# An antibody Fv against a paired amphipathic helix domain, mutation by mutation

The target is the paired amphipathic helix from *Cordyceps militaris*, possibly one domain of a longer protein.

Target sequence: MEKQLAEETPGPGFDPAALNGPLSFVLDVQKRLESQPETYQSFLASFQEYQKALASPDASKDKHLAALRTKVVSLLQDHPDLSKEFEQYFAPNK

Starting antibody (VH and VL, each numbered sequentially from its first residue): VH: EVKLLESGGGLVQPGGSLKLSCAASGFTFDLYYINWVRQAPGKGLEWIGEIDLKTGTTNYTPSLKDKFIISRDNAKNTLYLQMIKVRSEDTALYYCVREFKVLGQFLSWGQGTLVTVSA VL: QAVVTQESALTTSPGETVTLTCRSSTGAGALGYGANWVQEKPDHLFTGLIGGMNHRVPGVPARFSGSLIGDKAALTITGAQTEDEAIYFCALRYEDYVVFGGGTKLTVL

Here is the predicted structure of the unmutated complex.
């Protein structure tokens, strides 16, 4: 089942966190990996490595995104729904 | 609910010291940096530094690293900015800012605390 | 040391689309995730708008969007409203530190 990003709706009881797909995804991973703290820390580390690589003036975005993708998919191999969610929010060029 | 509240600002003489606090609650620490940012009167924003709430690791604007010490007390849910040998140009509003660690996204800003350096 | 450049002022009207830009002195490499965009309203009320691969911060209206245009990060307001009159700062990360632009004063008339 494909997760649809919520349309922004300012009103009583609206949950703004539902509007930030990448944040929601990371919170889902954190909860799902509560019993696997080393796997969760490796997941976080892969994003930090990616951010550092992209902050360099000469960064190759496509190369570093591909490396991030490989790491995340491997770390989440027992959670294909989370792997699919990662691809939704961190796909190349969109 | 997420709350960031700065305190400890006030009047200080040049050459003095001051320790600012940021009371932080409503979020898990593993996912966030806290950043310190200041705005001098009539000026733009200046990033001072950050602290990783999980590891305690800090980074600073290179030209400012000898003027400030960022620290934390996770048991008190409090971040600190120690100001060293203040000068008149350190007069500013000082903010703590919550950053989503995974993507580098600035999510929440405190109200700020005013530091006035006056002879 | 890196310098981040923004327009000093822009004027728009209600219902118009306006685009604010943000450029690094070190070139397009500093735009990896895009910029963080922050709104300042009176009295020194700061609200995060955009960051983290050009995603809106939770609660930010859909009329705000972030993008990359050439060698610049951009904040676009589609259908500007009078309450969007504010100062807009961008921030770019340079590995271990962050630099703010000088801010753009947006006037909505």
């Amino acid at each position: 089942m494909e997760k649809q990003l919520a349309e922004e709706t300012p009103g009583p009881g609206f949950d703004p966190a539902a509007l930030n797909g990448p944040l929601s995804f990371v919170l889902d991973v954190q909860k799902r990996l509560e019993s696997q703290p080393e796997t969760y820390q490796s997941f976080l580390a892969s994003f930090q490595e990616y951010q550092k690589a992209l902050a360099s003036p000469d960064a190759s975005k496509d190369k570093h995104l591909a490396a991030l993708r490989t790491k995340v998919v491997s770390l989440l191999q027992d959670h294909p729904d989370l792997s699919k969610e990662f691809e939704q929010y961190f796909a190349p060029n969109k | 609910e997420v709350k960031l509240l700065e305190s400890g600002g006030g009047l200080v003489q040049p050459g003095g010291s001051l320790k600012l606090s940021c009371a932080a609650s409503g979020f898990t620490f593993d996912l966030y940096y806290i950043n310190w940012v200041r705005q001098a009167p009539g000026k733009g924003l200046e990033w001072i530094g950050e602290i990783d709430l999980k590891t305690g690791t800090t980074n600073y604007t290179p030209s400012l690293k000898d003027k400030f010490i960022i620290s934390r007390d996770n048991a008190k849910n409090t971040l600190y900015l120690q100001m060293i040998k203040v000068r008149s140009e350190d007069t500013a509003l000082y903010y703590c800012v919550r950053e989503f660690k995974v993507l580098g996204q600035f999510l929440s800003w405190g109200q700020g605390t005013l530091v006035t350096v006056s002879a | 040391q890196a310098v981040v450049t923004q327009e000093s002022a822009l004027t728009t009207s209600p219902g118009e689309t306006v685009t604010l830009t943000c450029r690094s002195s070190t070139g397009a490499g500093a735009l990896g995730y895009g910029a963080n965009w922050v709104q300042e309203k009176p009295d020194h009320l700061f609200t995060g708008l955009i960051g983290g691969m050009n995603h809106r911060v939770p609660g930010v209206p859909a009329r705000f969007s972030g993008s990359l245009i050439g060698d610049k990060a951009a904040l676009t307001i589609t259908g500007a409203q009078t309450e969007d009159e504010a100062i807009y700062f961008c921030a770019l990360r340079y590995e271990d530190y962050v630099v703010f632009g000088g801010g753009t004063k947006l006037t909505v008339l």

Every structure and every effect described here came out of a structure prediction model; no one has measured whether any of these antibodies binds.

## VL G32Y

Under the VL G32Y variant, interaction with the target was predicted to be disfavored, so the starting antibody remained the parent. Position 32 lies in CDR-L1. The mutation replaced glycine, which has no side chain, with a large aromatic residue. The model could not settle on a dependable arrangement of the complex with either residue, so there were no trustworthy contacts to compare. The cause of the drop stays open.

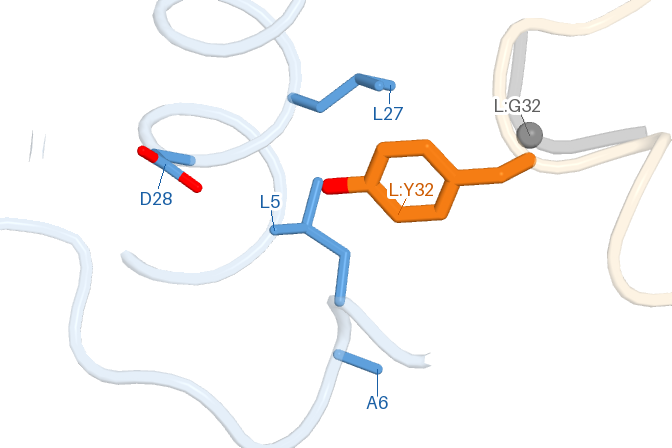
VL G32Y in close-up, with the old side chain in gray, the new one in orange and target residues Leu5, Ala6, Leu27 and Asp28 in blue; the old binder is laid onto the new pose. Only one of the repeated predictions is pictured each time, with dashes for its possible hydrogen bonds; only those that persist from model to model count as bonds in the text.

## VL E95N

Looking at VL E95N, the computed binding verdict was neutral, and the parent was kept. Position 95 is in CDR-L3. The mutation removed a negative charge but kept a polar side chain of similar size. Glu95 had no reliably placed partner in the parent, while Asn95 made only a marginal contact with the target's Ala55. So slight a contact would not be expected to change much, which fits the result.

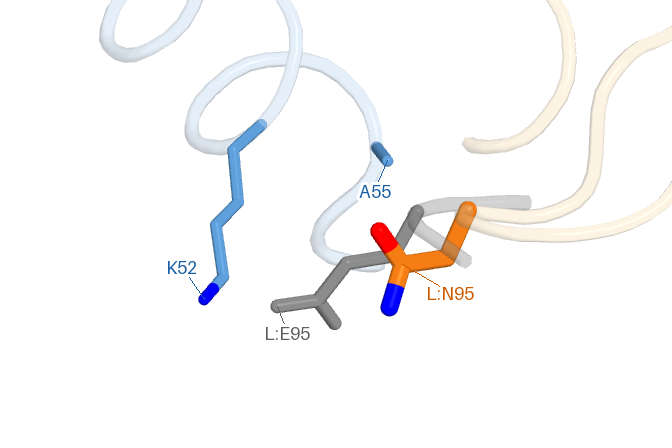
VL E95N in close-up, with target residues Lys52 and Ala55.

## VH F100P

Were the binder to take on VH F100P, the expected result was a loss of binding, and the parent stood. This CDR-H3 mutation exchanged a flexible aromatic side chain for proline, whose ring restrains the backbone. Neither version gave a pose firm enough to assign contacts at position 100. Losing the aromatic surface or stiffening the loop could each have mattered, but the model's contacts cannot tell them apart.

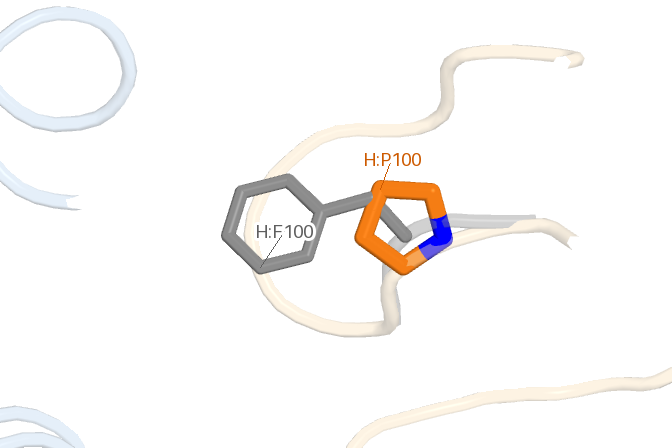
VH F100P in close-up, with the old binder laid onto the new pose; no target residue is close enough to be drawn.

## VH Y33L

For the VH Y33L variant, the interface with the target was predicted to bind worse, so the mutation was not carried forward. Position 33 is in CDR-H1. Leucine is nonpolar and lacks both the aromatic ring and the hydroxyl of tyrosine. With no dependable pose before or after, the contacts did not show which of these features was missed.

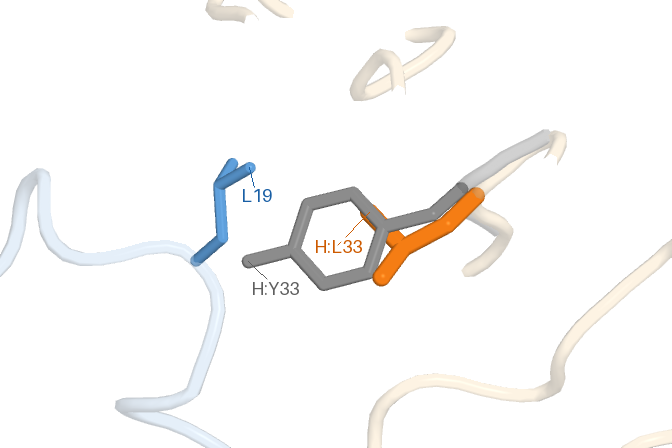
VH Y33L in close-up, with target residue Leu19; the old binder is laid onto the new pose.

## VH L31A

For the VH L31A variant, the predicted strength of binding shrank, and the parent was unchanged. Position 31 is also in CDR-H1. Alanine is nonpolar like leucine but much smaller, so the mutation trimmed greasy surface without adding any new chemistry. The placement of the complex was again too uncertain, with either residue, to say what that surface had been touching.

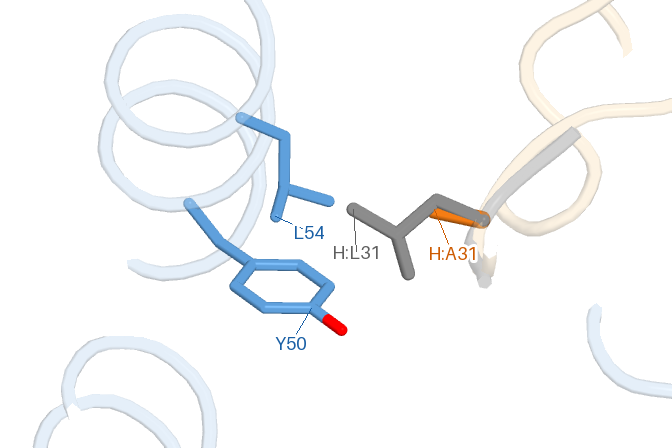
VH L31A in close-up, with target residues Tyr50 and Leu54; the old binder is laid onto the new pose.

## VH Q105H

Under the VH Q105H variant, interaction with the target was modelled as disfavored, and Gln105 stayed. The position is in CDR-H3. The mutation swapped a flexible, uncharged amide for an imidazole ring, which is still polar but differently shaped. Neither side chain had a reliably modelled partner on the target, so the result went unexplained.

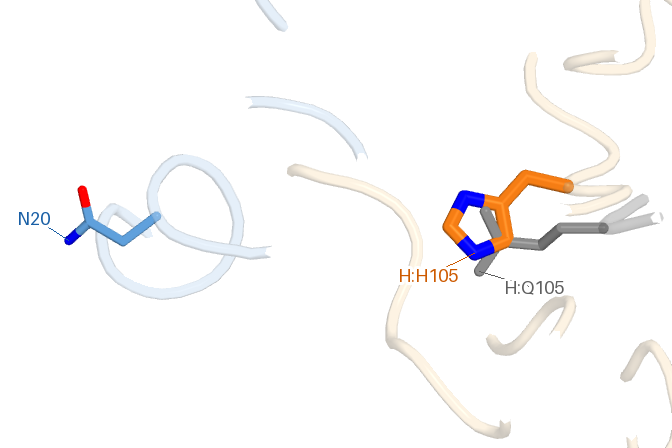
VH Q105H in close-up, with target residue Asn20.

## VL Y33W

Looking at VL Y33W, the predicted binding verdict was neutral, so the parent kept its tyrosine. In CDR-L1, this mutation exchanged one aromatic side chain for a larger one. Tyr33 had no dependable contacts in the parent, whereas Trp33 was modelled against the target's Phe47, Tyr50 and Gln51. The extra contacts brought no predicted gain, a reminder that a longer contact list is not the same thing as better binding.

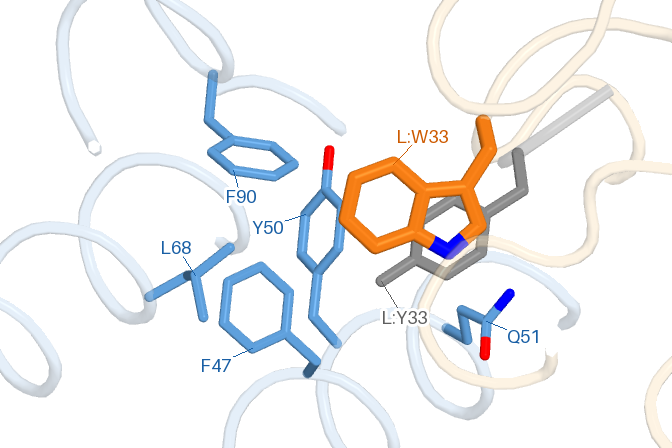
VL Y33W in close-up, with target residues Phe47, Tyr50, Gln51, Leu68 and Phe90.

## VL P58V

Were the binder to take on VL P58V, the result was predicted to be a loss of binding, and Pro58 was retained. The position is in CDR-L2. Valine is nonpolar, as proline is, but lacks the ring that holds the backbone. No firm pose was available for either version, so a role for that rigidity is possible but unproven.

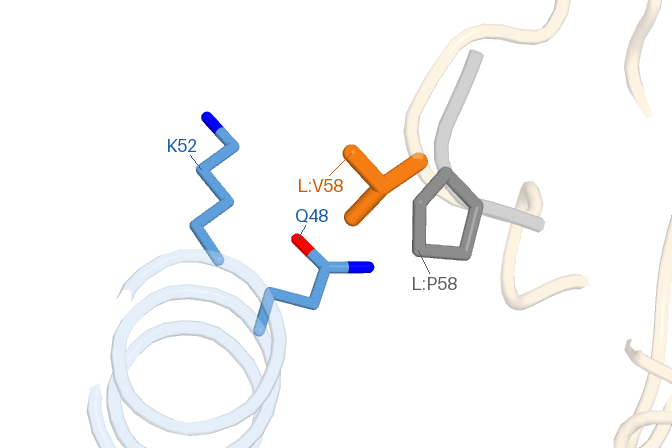
VL P58V in close-up, with target residues Gln48 and Lys52; the old binder is laid onto the new pose.

## VH L31T

For the VH L31T variant, the interface with the target was predicted to bind far better, and this variant became the new parent. Leu31, in CDR-H1, had no reliably placed partner. Thr31 formed hydrogen bonds with the target's Gln30 and Tyr40. A likely reason is polarity: threonine carries a hydroxyl that can hydrogen-bond to these polar residues, which neither leucine nor the alanine tried earlier can do.

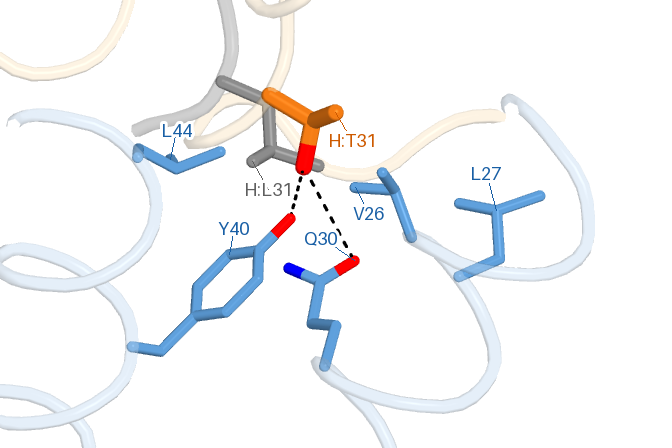
VH L31T in close-up, with target residues Val26, Leu27, Gln30, Tyr40 and Leu44.

## VH G104R

For the VH G104R variant, the computed strength of binding grew by a large margin, and Arg104 joined Thr31 in the parent. In CDR-H3, Gly104 had only grazed the target's Gln51; Arg104 packed against it. The long arginine side chain plausibly supplied contact that glycine could not.

The whole pose also shifted, however. On the light chain, Thr47 now met the target's Gly11, Leu49 met Pro12, and the backbone of Gly59 hydrogen-bonded to the backbone of Asp15. How much of the gain came from Arg104 itself and how much from this resettling cannot be separated.

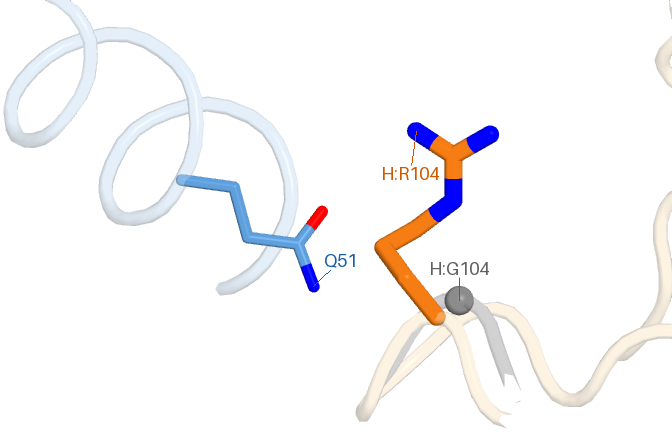
VH G104R in close-up, with target residue Gln51.

## VL G32Y in the new parent

Under the VL G32Y variant, now built on the improved parent, interaction with the target was predicted to be unaffected, so Gly32 stayed. Gly32 lightly touched the target's Leu54. Tyr32 did little more, grazing Leu54 and Lys61, while VL Pro61 lost its contact with the target's Pro12. The large new side chain gained little at the interface, which may be why the prediction hardly moved.

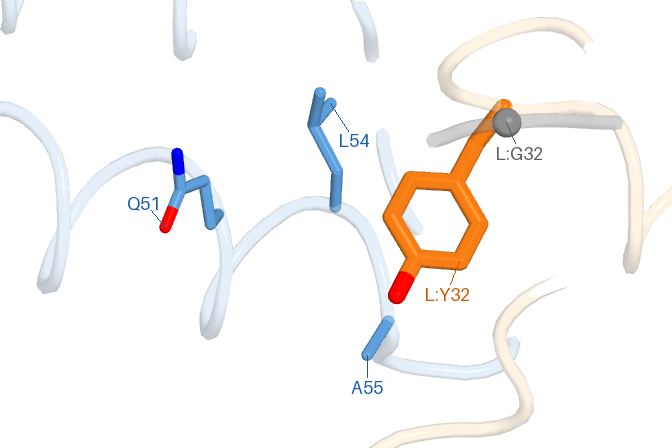
VL G32Y in close-up, with target residues Gln51, Leu54 and Ala55.

## VH Y32I

Looking at VH Y32I, the predicted binding verdict was strongly unfavorable, and the parent kept Tyr32. This CDR-H1 tyrosine packed against the target's Leu23, whereas Ile32 held no lasting contact.

The damage spread to neighboring residues. VH Thr28 lost its hydrogen bond to Gln30, Asp30 its bond to Gln41, and Thr31 its bond to Tyr40. New contacts, from VH Val2 to Glu7, VH Lys54 to Gln41 and VL Tyr33 to Leu54, did not make up for them. Isoleucine is hydrophobic but smaller and not aromatic, so the tyrosine ring probably helps to hold this region in place.

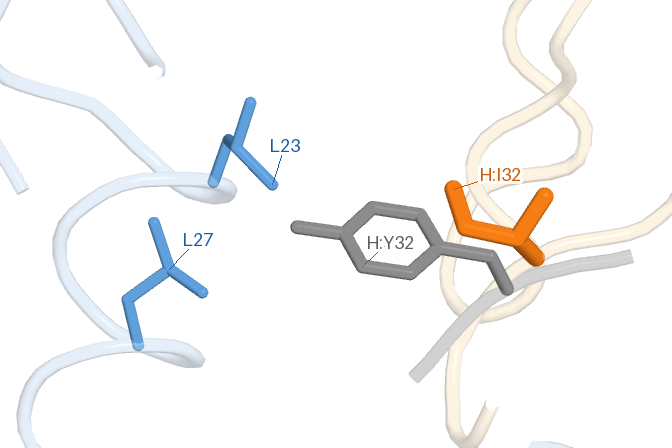
VH Y32I in close-up, with target residues Leu23 and Leu27.

## VH T31V

Were the binder to take on VH T31V, the result was predicted to be a large loss of binding, so Thr31 remained. Valine closely matches threonine in size but has no hydroxyl. In the parent, Thr31 hydrogen-bonded to the target's Tyr40; Val31 packed against Leu44 instead.

The pose moved as well. Hydrogen bonds from VH Thr28 to Gln30, Asp30 to Gln41 and Tyr33 to Gln48 disappeared, and only a new one from Asp30 to Gln30 appeared. Because the two side chains are so alike in size, the missing hydroxyl is the likeliest origin of the loss.

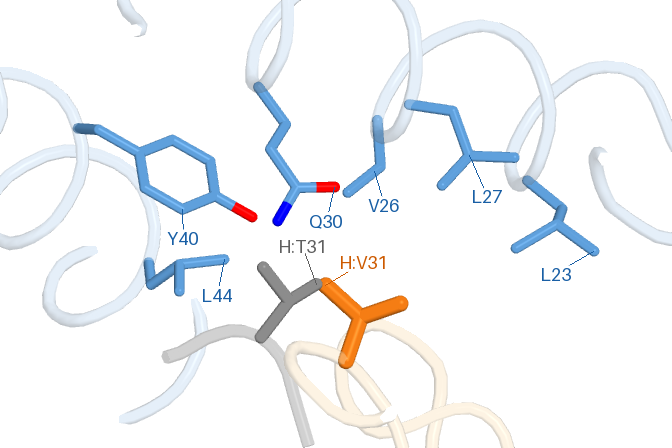
VH T31V in close-up, with target residues Leu23, Val26, Leu27, Gln30, Tyr40 and Leu44.

## VH Y33W

For the VH Y33W variant, the interface with the target was predicted to bind far worse, and Tyr33 was kept. In the parent, Tyr33 hydrogen-bonded to the target's Gln48. With Trp33, the model no longer found a dependable pose. Tryptophan is bulkier and lacks tyrosine's hydroxyl. Leucine, which also lacks it, had been predicted to weaken the starting antibody, so the hydroxyl may well matter here.

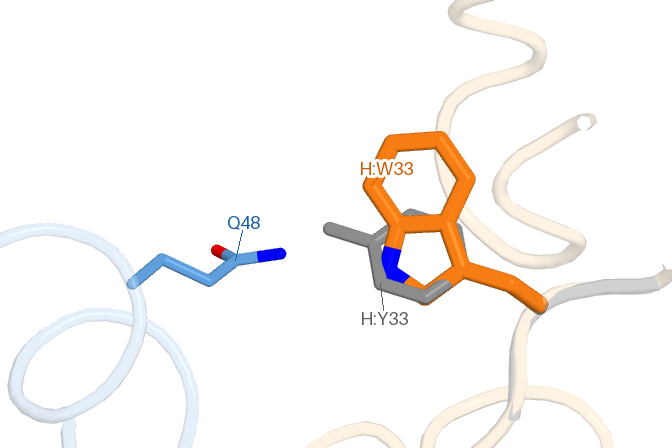
VH Y33W in close-up, with target residue Gln48; the variant is laid onto the earlier design's pose.

## VL Y33D

For the VL Y33D variant, the modelled strength of binding persisted, and the parent was not replaced. In CDR-L1, Tyr33 had hydrogen-bonded to the backbone of the target's Gln51 and packed against Gln51 and Ala55. The smaller, negatively charged Asp33 instead hydrogen-bonded to Tyr50 and lay against Tyr50, Leu54 and Lys61. Nearby, VL Met53 reached Tyr50 and VL His55 reached Tyr89. The new contacts may simply have offset the old ones.

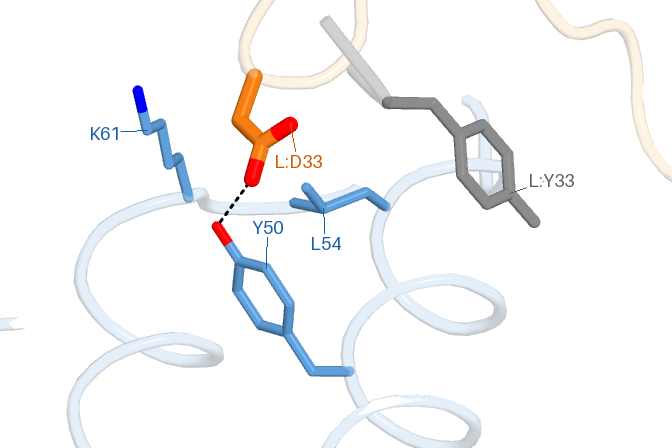
VL Y33D in close-up, with target residues Tyr50, Leu54 and Lys61; the old binder is laid onto the new pose.

## VH K54Y

Under the VH K54Y variant, interaction with the target was predicted to be disfavored, and Lys54 was retained. Both the CDR-H2 lysine and its aromatic replacement packed against the target's Gln41, so the local contact hardly explains the result.

The pose shifted, though. VH Thr28 lost its hydrogen bond to Gln30, VH Asp30 lost its bond to Gln41 and touched Tyr40 instead, and VL Thr47 left Gly11. The lost polar contacts are the more probable source of the decline.

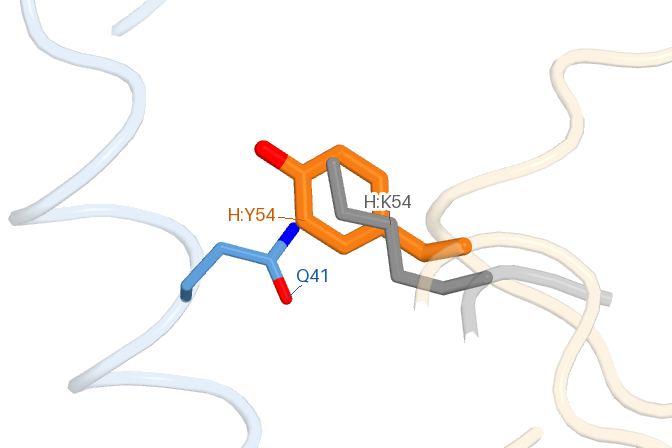
VH K54Y in close-up, with target residue Gln41.

## VL Y33L

Looking at VL Y33L, the predicted binding verdict was favorable, a plain improvement, and the variant became the parent. Leu33 gave up the hydrogen bond that Tyr33 had made to the backbone of Gln51, along with the contact to Ala55, and packed against Gln51 and Leu54. VL Glu95 also lost its contact with Ala55.

On paper, then, more contacts were lost than gained. Pairing a nonpolar side chain with the target's Leu54 may have helped, but the contacts alone do not settle it.

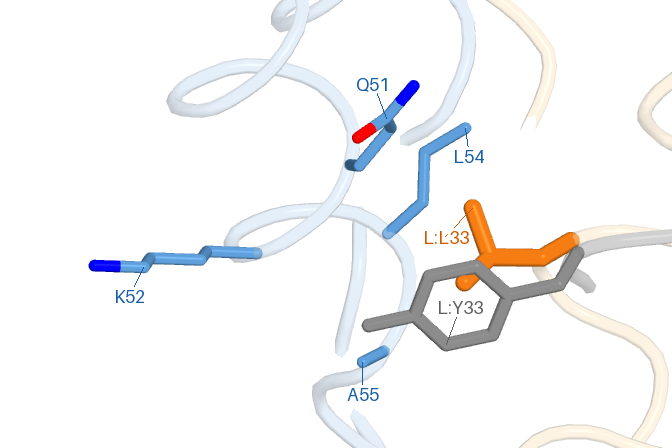
VL Y33L in close-up, with target residues Gln51, Lys52, Leu54 and Ala55.

## VH V102I

Were the binder to take on VH V102I, the expected result was a loss of binding, so Val102 stayed. This CDR-H3 valine packed against the target's Val26, Phe47 and Phe90, and its backbone hydrogen-bonded to Gln51. Ile102 kept the backbone bond but exchanged Phe90 for Leu44. Farther away, the backbone hydrogen bond from VH Glu1 to Glu7 was lost. Isoleucine is only slightly larger than valine, so this pocket may have little room to spare.

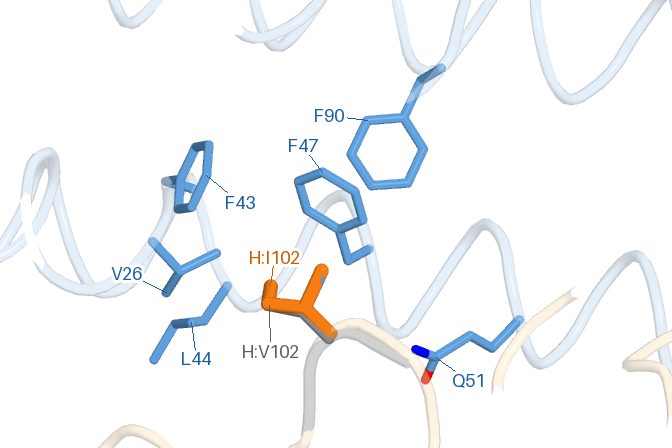
VH V102I in close-up, with target residues Val26, Phe43, Leu44, Phe47, Gln51 and Phe90.

## The resulting antibody

The best design overall carried VH L31T, VH G104R and VL Y33L, and was predicted to bind far better than the starting antibody, with a confidently modelled interface.

Final antibody (VH and VL): VH: EVKLLESGGGLVQPGGSLKLSCAASGFTFDTYYINWVRQAPGKGLEWIGEIDLKTGTTNYTPSLKDKFIISRDNAKNTLYLQMIKVRSEDTALYYCVREFKVLRQFLSWGQGTLVTVSA VL: QAVVTQESALTTSPGETVTLTCRSSTGAGALGLGANWVQEKPDHLFTGLIGGMNHRVPGVPARFSGSLIGDKAALTITGAQTEDEAIYFCALRYEDYVVFGGGTKLTVL

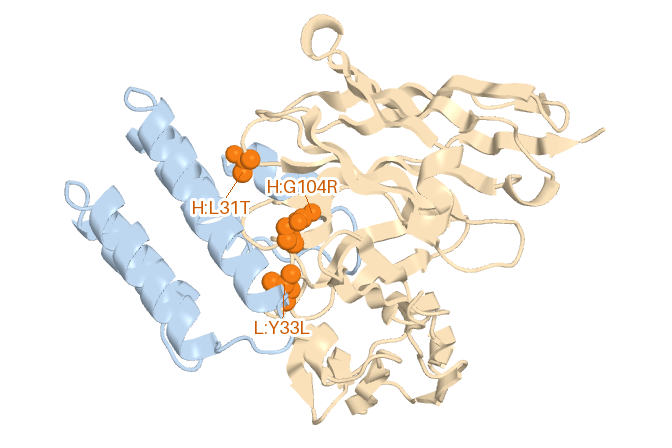
The whole final complex, with the target in pale blue, the binder in pale orange and the side chains that differ from the start as orange spheres.

## What this target wants from a binder

The predictions favor a polar CDR-H1. At VH 31 they favor a small side chain with a hydroxyl: threonine was far better than leucine, while alanine and valine both fell short of their parents. VH 33 is best left as tyrosine, since leucine and tryptophan were both predicted to be worse. VH Tyr32 also appears to need its aromatic ring, though only isoleucine was tried in its place. Around them, VH Thr28 and Asp30 hydrogen-bond to the target's Gln30 and Gln41, and variants that lost these bonds were predicted to bind worse.

CDR-H3 calls for a compact hydrophobic surface. Val102 fits among Val26, Phe47 and Phe90, and even isoleucine was disfavored. Phe100 and Leu103 cover Pro22 and its neighbors; proline at position 100 was predicted to be worse, though only in the poorly placed starting antibody. At VH 104, a long arginine beside Gln51 was favored over glycine, with the caution that the pose moved too. VH Arg98 forms a salt bridge with Glu8, a sensible match of charges that was never tested by mutation.

The light chain appears more forgiving in CDR-L1. At VL 33, leucine was favored over tyrosine, while aspartate and, in the starting antibody, tryptophan made little difference. Tyrosine at VL 32 earned nothing in the improved parent. Elsewhere, VL Pro58 sits against Leu5, Leu19 and Leu23, and the light-chain framework lines the target's loop around Pro12; both are reasonable to preserve.

What the predictions warn against is removing the CDR-H1 hydroxyls, enlarging Val102, or judging a mutation by its number of new contacts. One loose end is VH Glu1, which lies close to the like-charged Glu7 of the target, although its backbone also hydrogen-bonds there. No mutation tested whether that charge matters.